# Tuning a nanobody against a GreA/GreB C-terminal domain

The target is a transcription elongation factor GreA/GreB C-terminal domain-containing protein from Gammaproteobacteria.

Target sequence: MRHPFFFRGRPIDYACVISRVENLAAGCGLTRAAINCTIRYLDLSSGKRQVITLTQPTEANPSAGLVSILSPLGAALLSSAEQEVVGVRILGMERKLRVLDVHR

Starting nanobody: QVQLVESGGGLVQPGGSLRLSCAASGSVSKLNEMGWYRQAPGEQRESVASMSYKGYTYYADSVKGRFTISRDNAKNTVALQMNSLKPEDTAVYYCHAVSLGRGSALEYWGQGTQVTVSS

Residues are numbered sequentially along each chain, not by an antibody scheme. All structures and outcomes here are computed, and none has been tested experimentally.

The nanobody sits mainly on the target's β-strands. In CDR1, Asn32 hydrogen-bonds to target Asp101, and Glu33 forms salt bridges with target Arg40 and Arg49. CDR2 meets target Leu42, Arg49, Glu82 and Gln83, while CDR3 lays Leu100 against target Thr38, Val51, Asp101 and His103. Mutations always refer to the nanobody, and each design is built from, and compared with, the best design so far.

## Tyr56Ser

Tyr56 in CDR2 rests against target Glu82 and Gln83. With serine here, the modelled interface improves, and the mutation is carried forward. Ser56 keeps those contacts and hydrogen-bonds to Glu82, while the nanobody's Thr57 gains a backbone hydrogen bond to target Arg98. The smaller side chain may let CDR2 settle closer.

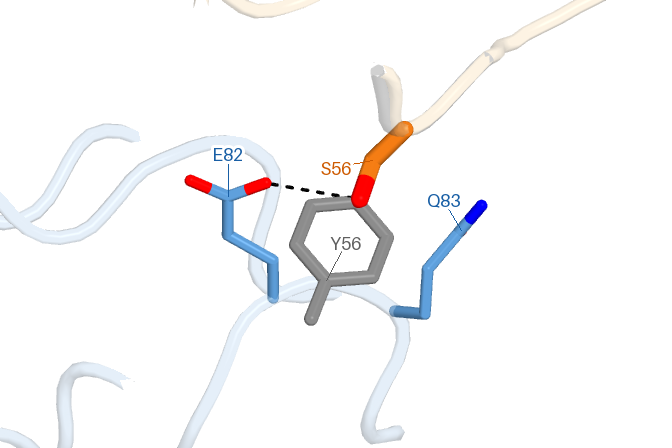
Tyr56Ser beside target Glu82 and Gln83, with the old side chain in gray, the new one in orange and target residues in blue. Only one of the repeated predictions is pictured each time, with dashes for its possible hydrogen bonds; only those that persist from model to model count as bonds in the text.

## Asn32Thr/Val98Ile

Asn32 now hydrogen-bonds to target Asp101 and His103, and Val98 in CDR3 lies against target Arg40. This design ranks far worse, with no reliable placement on the target. Threonine might miss the hydrogen bonds, or isoleucine might crowd Arg40.

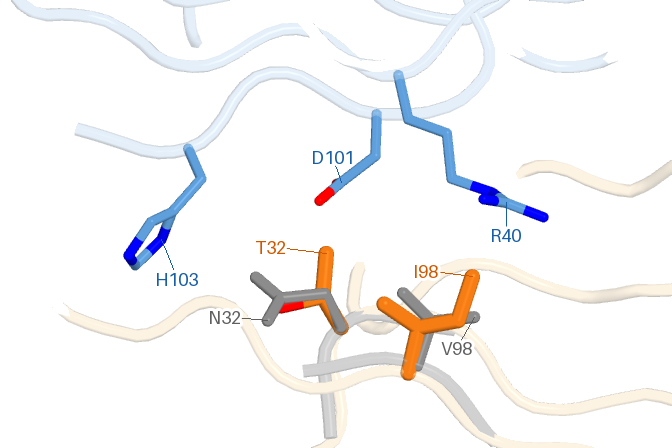
Asn32Thr/Val98Ile overlaid on the earlier pose, with target Arg40, Asp101 and His103.

## Glu33Tyr/Ser56Tyr

Glu33 pairs with target Arg40, and Ser56 hydrogen-bonds to target Glu82. The two tyrosines are predicted to destabilize the complex greatly, leaving its arrangement uncertain. Since the starting design docks with Tyr56, losing the acid at position 33 is the likelier cause.

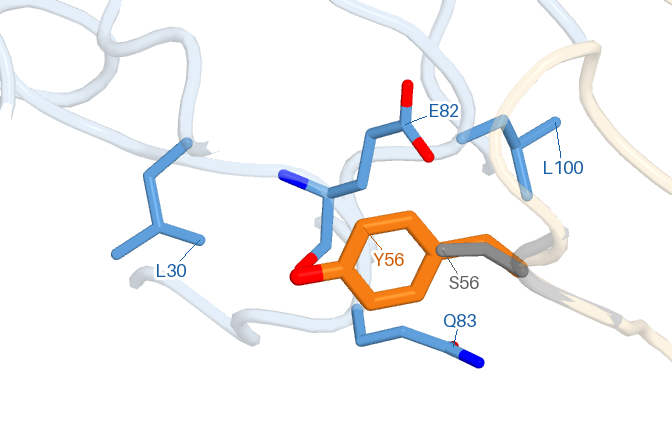
Ser56Tyr overlaid on the earlier pose, near target Glu82 and Gln83.

## Lys30Arg/Gly101Arg/Ser104Asn

Lys30 in CDR1 grazes target His103. In CDR3, the Gly101 backbone hydrogen-bonds to target Thr38, and Ser104 brushes target Val51. The modelled interface deteriorates, and the nanobody shifts position. Arg30 finds no lasting partner, while Arg101 and Asn104 make backbone hydrogen bonds to target Arg40, suggesting that the altered loop no longer fits its original seat.

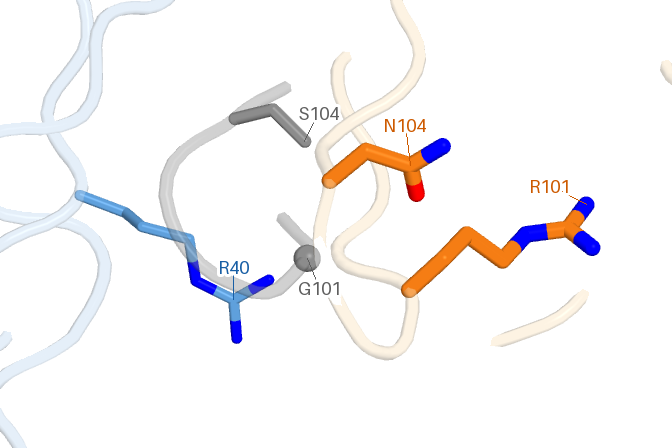
Gly101Arg and Ser104Asn near target Arg40, with the old nanobody overlaid on the new pose.

## Asn32Arg/Lys54Leu/Arg102Gln

Asn32 bonds to target Asp101 and His103. Lys54 in CDR2 forms a salt bridge with target Glu82 and a hydrogen bond to the target's Val102 backbone. Arg102 in CDR3 pairs with target Glu59 and leans on target Leu66. The combination ranks far worse and has no dependable pose. Removing the positive partners of both glutamates is a plausible reason.

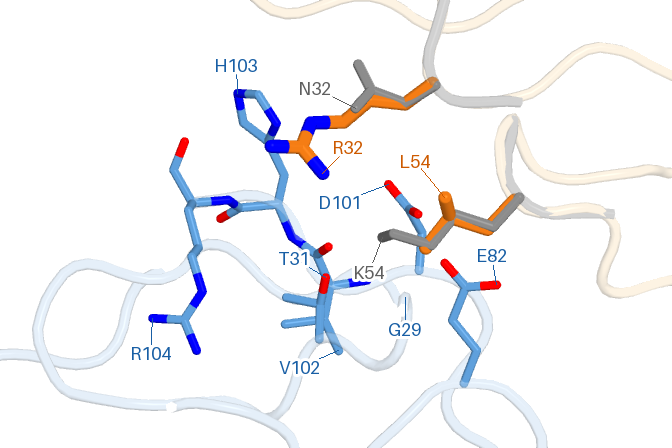
Asn32Arg and Lys54Leu overlaid on the earlier pose, near target Glu82, Asp101, Val102 and His103.

## Glu33Tyr/Ser56Tyr/Gly101Val

These mutations replace the partners of target Arg40, Glu82 and Thr38, respectively. The modelled interface deteriorates sharply, and no clear pose emerges. The tyrosine pair does this by itself, so little can be learned about Val101.

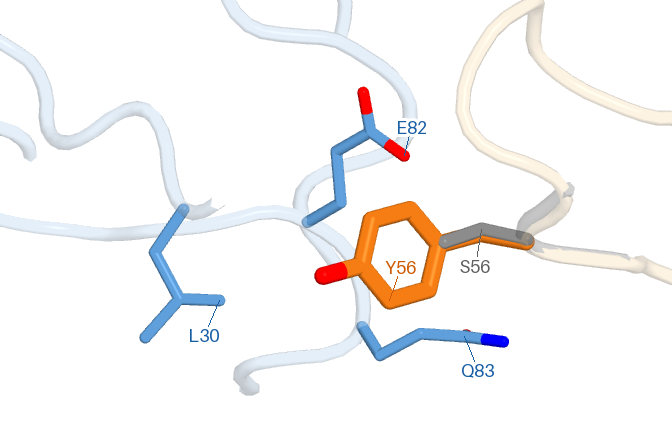
Ser56Tyr overlaid on the earlier pose, beside target Leu30, Glu82 and Gln83.

## Asn32His/Lys54Tyr/Leu100Asn

Asn32 bonds to target Asp101 and His103, Lys54 pairs with target Glu82, and Leu100 nestles among target Thr38, Arg40, Val51, Asp101 and His103. Changing all three ranks far worse, and the nanobody cannot be placed with confidence. The loss of a salt bridge and of a central nonpolar side chain may both contribute.

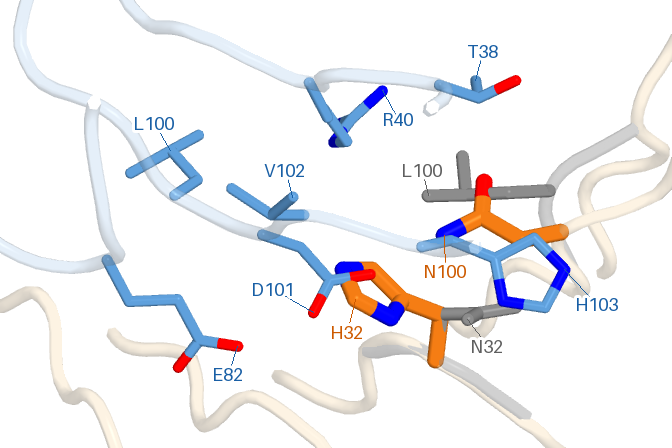
Leu100Asn and Asn32His overlaid on the earlier pose, near target Thr38, Arg40, Asp101 and His103.

## Val98Glu

Val98 lies against target Arg40. Glutamate here is predicted to destabilize the complex severely, with no trustworthy pose. Being near an arginine does not guarantee a salt bridge: this spot probably needs a compact nonpolar group, and a partly buried charge is costly.

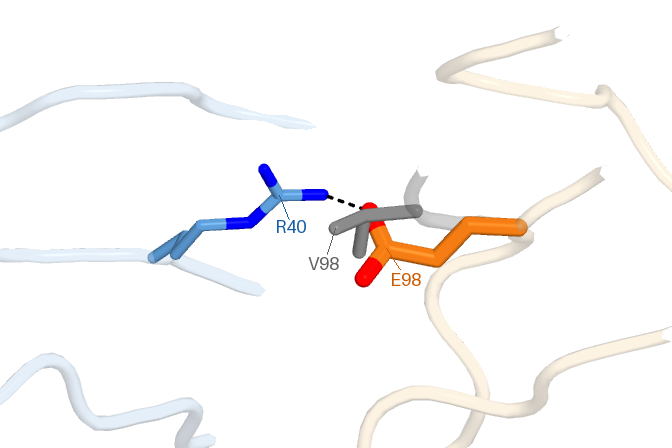
Val98Glu beside target Arg40.

## Ser56Phe/Leu100Val/Gly101Val

Ser56 bonds to target Glu82, Leu100 fills the patch around target Val51, and the Gly101 backbone bonds to target Thr38. The result ranks far worse, with unresolved docking. Phenylalanine lacks the hydroxyl, and adjacent branched valines may reshape CDR3, but these effects cannot be separated.

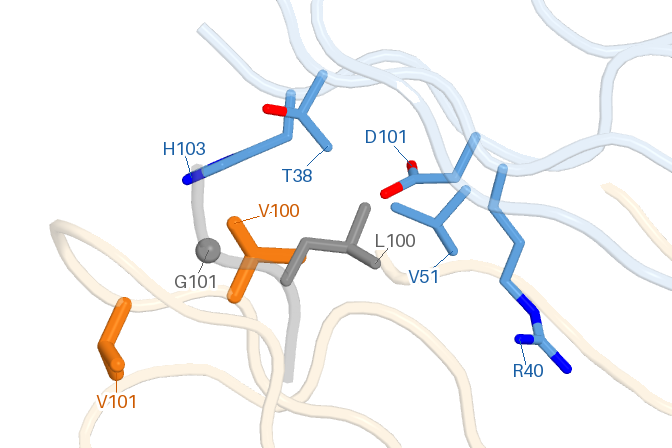
Leu100Val and Gly101Val overlaid on the earlier pose, near target Thr38, Arg40 and Val51.

## Tyr58Arg

Tyr58 in CDR2 sits against target Leu42. With arginine, the modelled interface deteriorates greatly and loses its defined pose. Target Arg49 and Arg98 lie nearby, so charge repulsion is a likely explanation.

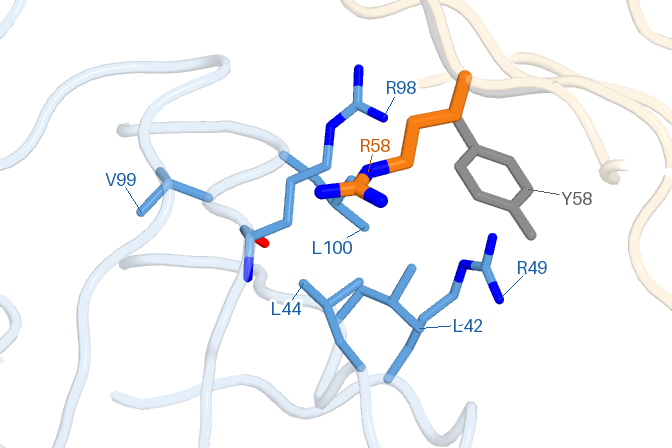
Tyr58Arg overlaid on the earlier pose, near target Leu42, Arg49 and Arg98.

## Ser52Thr/Tyr58Arg/Ser104Asp

Ser52 in CDR2 hydrogen-bonds to target Glu82, Tyr58 contacts target Leu42, and Ser104 skims target Val51. This design ranks far worse, without a settled placement. Tyr58Arg alone is enough for that, so the other mutations cannot be judged.

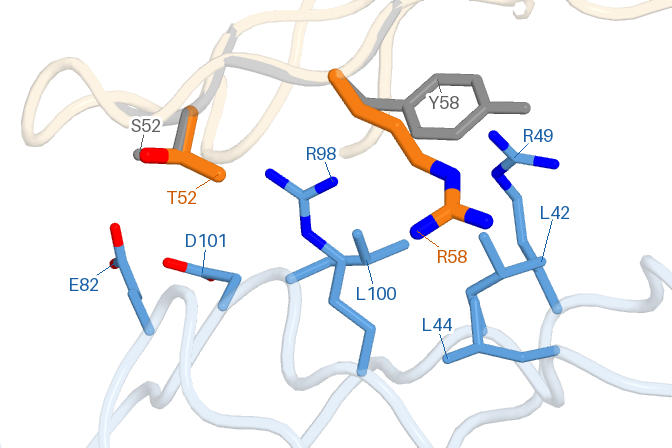
Tyr58Arg and Ser52Thr overlaid on the earlier pose, near target Leu42, Arg49, Glu82 and Arg98.

## Tyr58Asp

The ring resting on target Leu42 gives way to a short acid. The design ranks about level with the best design so far and is not carried forward. Asp58 forms salt bridges with target Arg49 and Arg98 and touches target Leu100, but the nanobody's Asn32 loses its bond to target Asp101. Gains and losses seem to cancel, and the contrast with arginine fits a positively charged neighborhood.

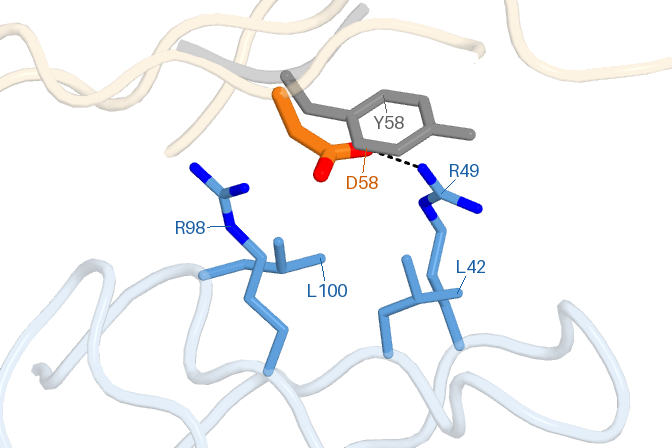
Tyr58Asp among target Leu42, Arg49, Arg98 and Leu100.

## Gly103Val

Gly103 in CDR3 makes a backbone hydrogen bond to target Thr53. Valine is predicted to destabilize the complex greatly. The pose changes, and Val103 only grazes target Arg40. Glycine probably permits a backbone shape or close approach that a branched residue cannot.

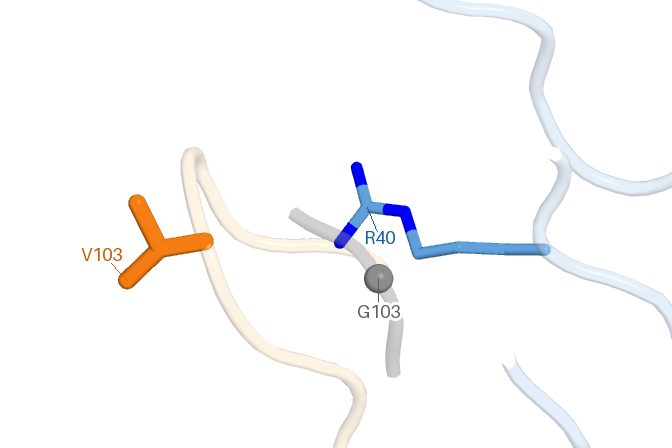
Gly103Val near target Arg40, with the old nanobody overlaid on the new pose.

## Glu33Ala/Ser52Asn/Ala105Thr

Glu33 pairs with target Arg40, Ser52 bonds to target Glu82, and Ala105 in CDR3 lightly contacts target Val51. Together the mutations rank far worse and yield no convincing pose. Removing the acid at position 33 is again a suspect, though it is not isolated here.

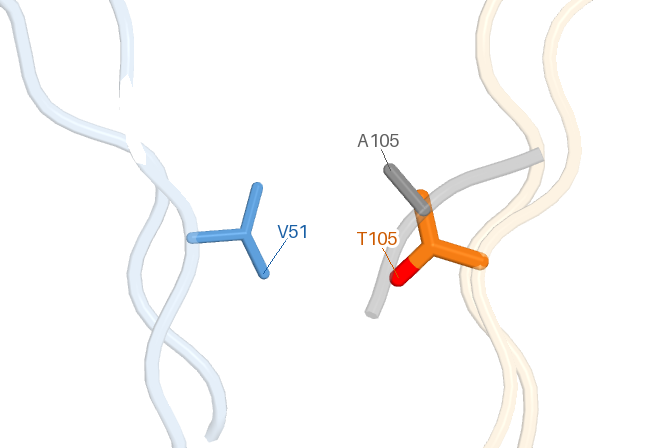
Ala105Thr overlaid on the earlier pose, beside target Val51.

## Lys54Ile/Leu100Asn

Lys54 engages target Glu82 and the Val102 backbone, while Leu100 covers the patch around target Val51. The modelled interface deteriorates. In a different pose, Ile54 touches target Gln83, and Asn100 lies against target Arg40 and hydrogen-bonds to target Arg49. These contacts apparently do not repay the lost salt bridge and nonpolar packing.

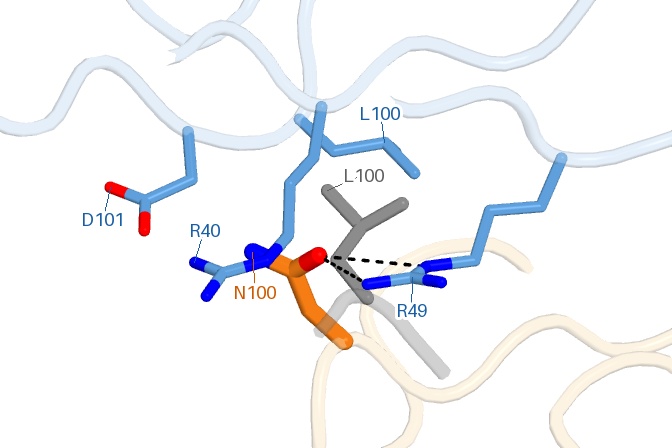
Leu100Asn near target Arg40 and Arg49, with the old nanobody overlaid on the new pose.

## Glu33Asp/Ser50Asp

Glu33 pairs with target Arg40, whereas Ser50 in CDR2 has no consistent partner in the best design so far. The aspartates are predicted to stabilize the complex greatly, and both are carried forward.

Asp33 keeps the Arg40 salt bridge, and Asp50 forms its own with target Arg40 and Arg49. The nanobody's Arg102 also gains contact with target Thr53. There are costs: Asp33 sits against the like-charged target Asp101, Asn32 loses its bond to that residue, and Lys54 loses some packing with target Glu82. Better charge matching with the arginines probably outweighs these, although neither mutation is tested alone.

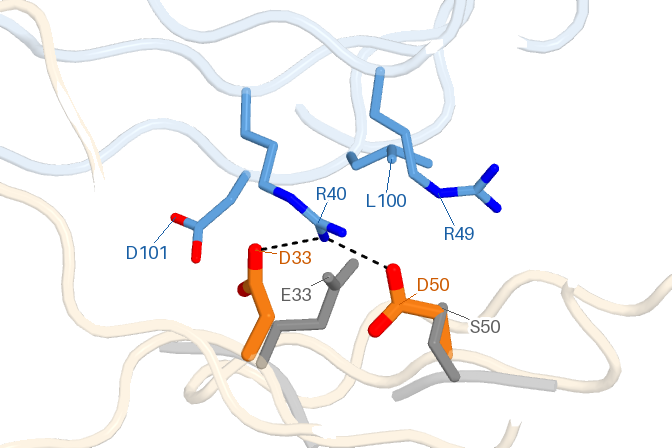
Glu33Asp/Ser50Asp with target Arg40, Arg49, Leu100 and Asp101.

## Gly101Phe

The Gly101 backbone hydrogen-bonds to target Thr38. Phenylalanine here ranks far worse, and the placement becomes uncertain. Every design replacing this glycine loses ground, which suggests that the loop needs its conformational freedom.

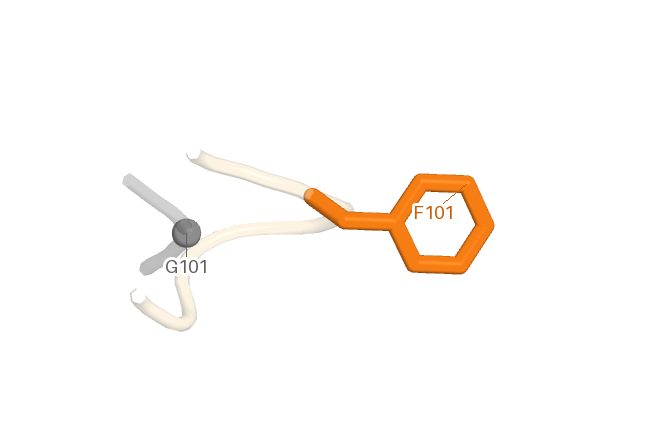
Gly101Phe overlaid on the earlier pose, with no target residue close enough to draw.

## Leu31Phe/Thr57Trp/Ser99Arg

Leu31 in CDR1 and Ser99 in CDR3 make no persistent target contact, and Thr57 in CDR2 bonds through its backbone to target Arg98. The modelled interface improves, and all three mutations are kept. Trp57 preserves the backbone bond, Phe31 and Arg99 still lack steady partners, and the nanobody's Tyr58 loses a contact with target Arg98. The contacts do not explain the gain.

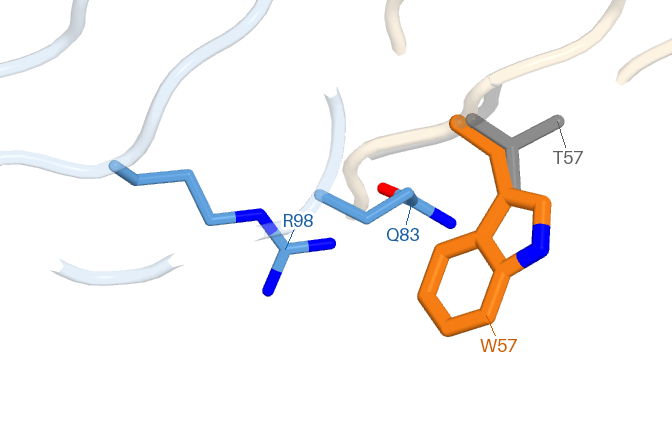
Thr57Trp near target Gln83 and Arg98.

## Ser52Asp/Ser56Arg/Tyr58Asp

Ser52 and Ser56 both hydrogen-bond to target Glu82, and Tyr58 rests on target Leu42. The predicted complex is strongly destabilized, with no credible pose. Tyr58Asp was neutral in an earlier background, so suspicion falls on the serine replacements: Asp52 may repel Glu82, and Arg56 may be too large.

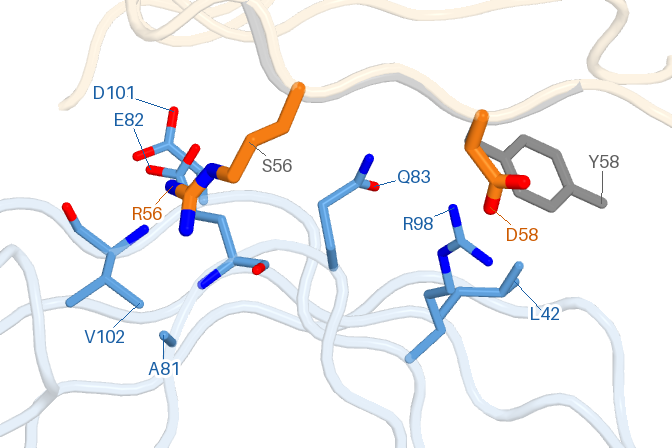
Ser56Arg and Tyr58Asp overlaid on the earlier pose, near target Leu42, Glu82, Gln83 and Arg98.

## The final design

The best design overall carries Leu31Phe/Glu33Asp/Ser50Asp/Tyr56Ser/Thr57Trp/Ser99Arg. It ranks far better than the start, and its interface is predicted with confidence.

Final nanobody: QVQLVESGGGLVQPGGSLRLSCAASGSVSKFNDMGWYRQAPGEQRESVADMSYKGSWYYADSVKGRFTISRDNAKNTVALQMNSLKPEDTAVYYCHAVRLGRGSALEYWGQGTQVTVSS

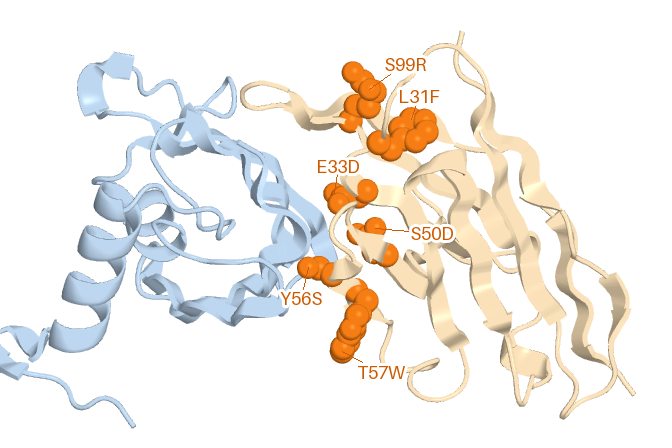
The final complex, with the target in pale blue, the nanobody in pale orange and the mutated side chains as orange spheres.

## What this target wants from a binder

The predictions favor short acids at nanobody positions 33 and 50, facing target Arg40 and Arg49. Around target Glu82, they favor small hydrogen-bond donors at 52 and 56 and a lysine at 54. Asn32, bonded to target His103, and Arg102, paired with target Glu59, add polar contacts, though neither is varied alone.

In CDR3, the favored pattern is a compact nonpolar Val98 against target Arg40, Leu100 on the patch around target Val51, and glycines at 101 and 103, whose backbones bond to target Thr38 and Thr53. Position 58 accepts tyrosine or, in one background, aspartate. Positions 31, 57 and 99 accommodate larger side chains.

The modelled results argue against removing the acid at 33, placing arginine at 58 or glutamate at 98, and putting bulky residues in place of those CDR3 glycines.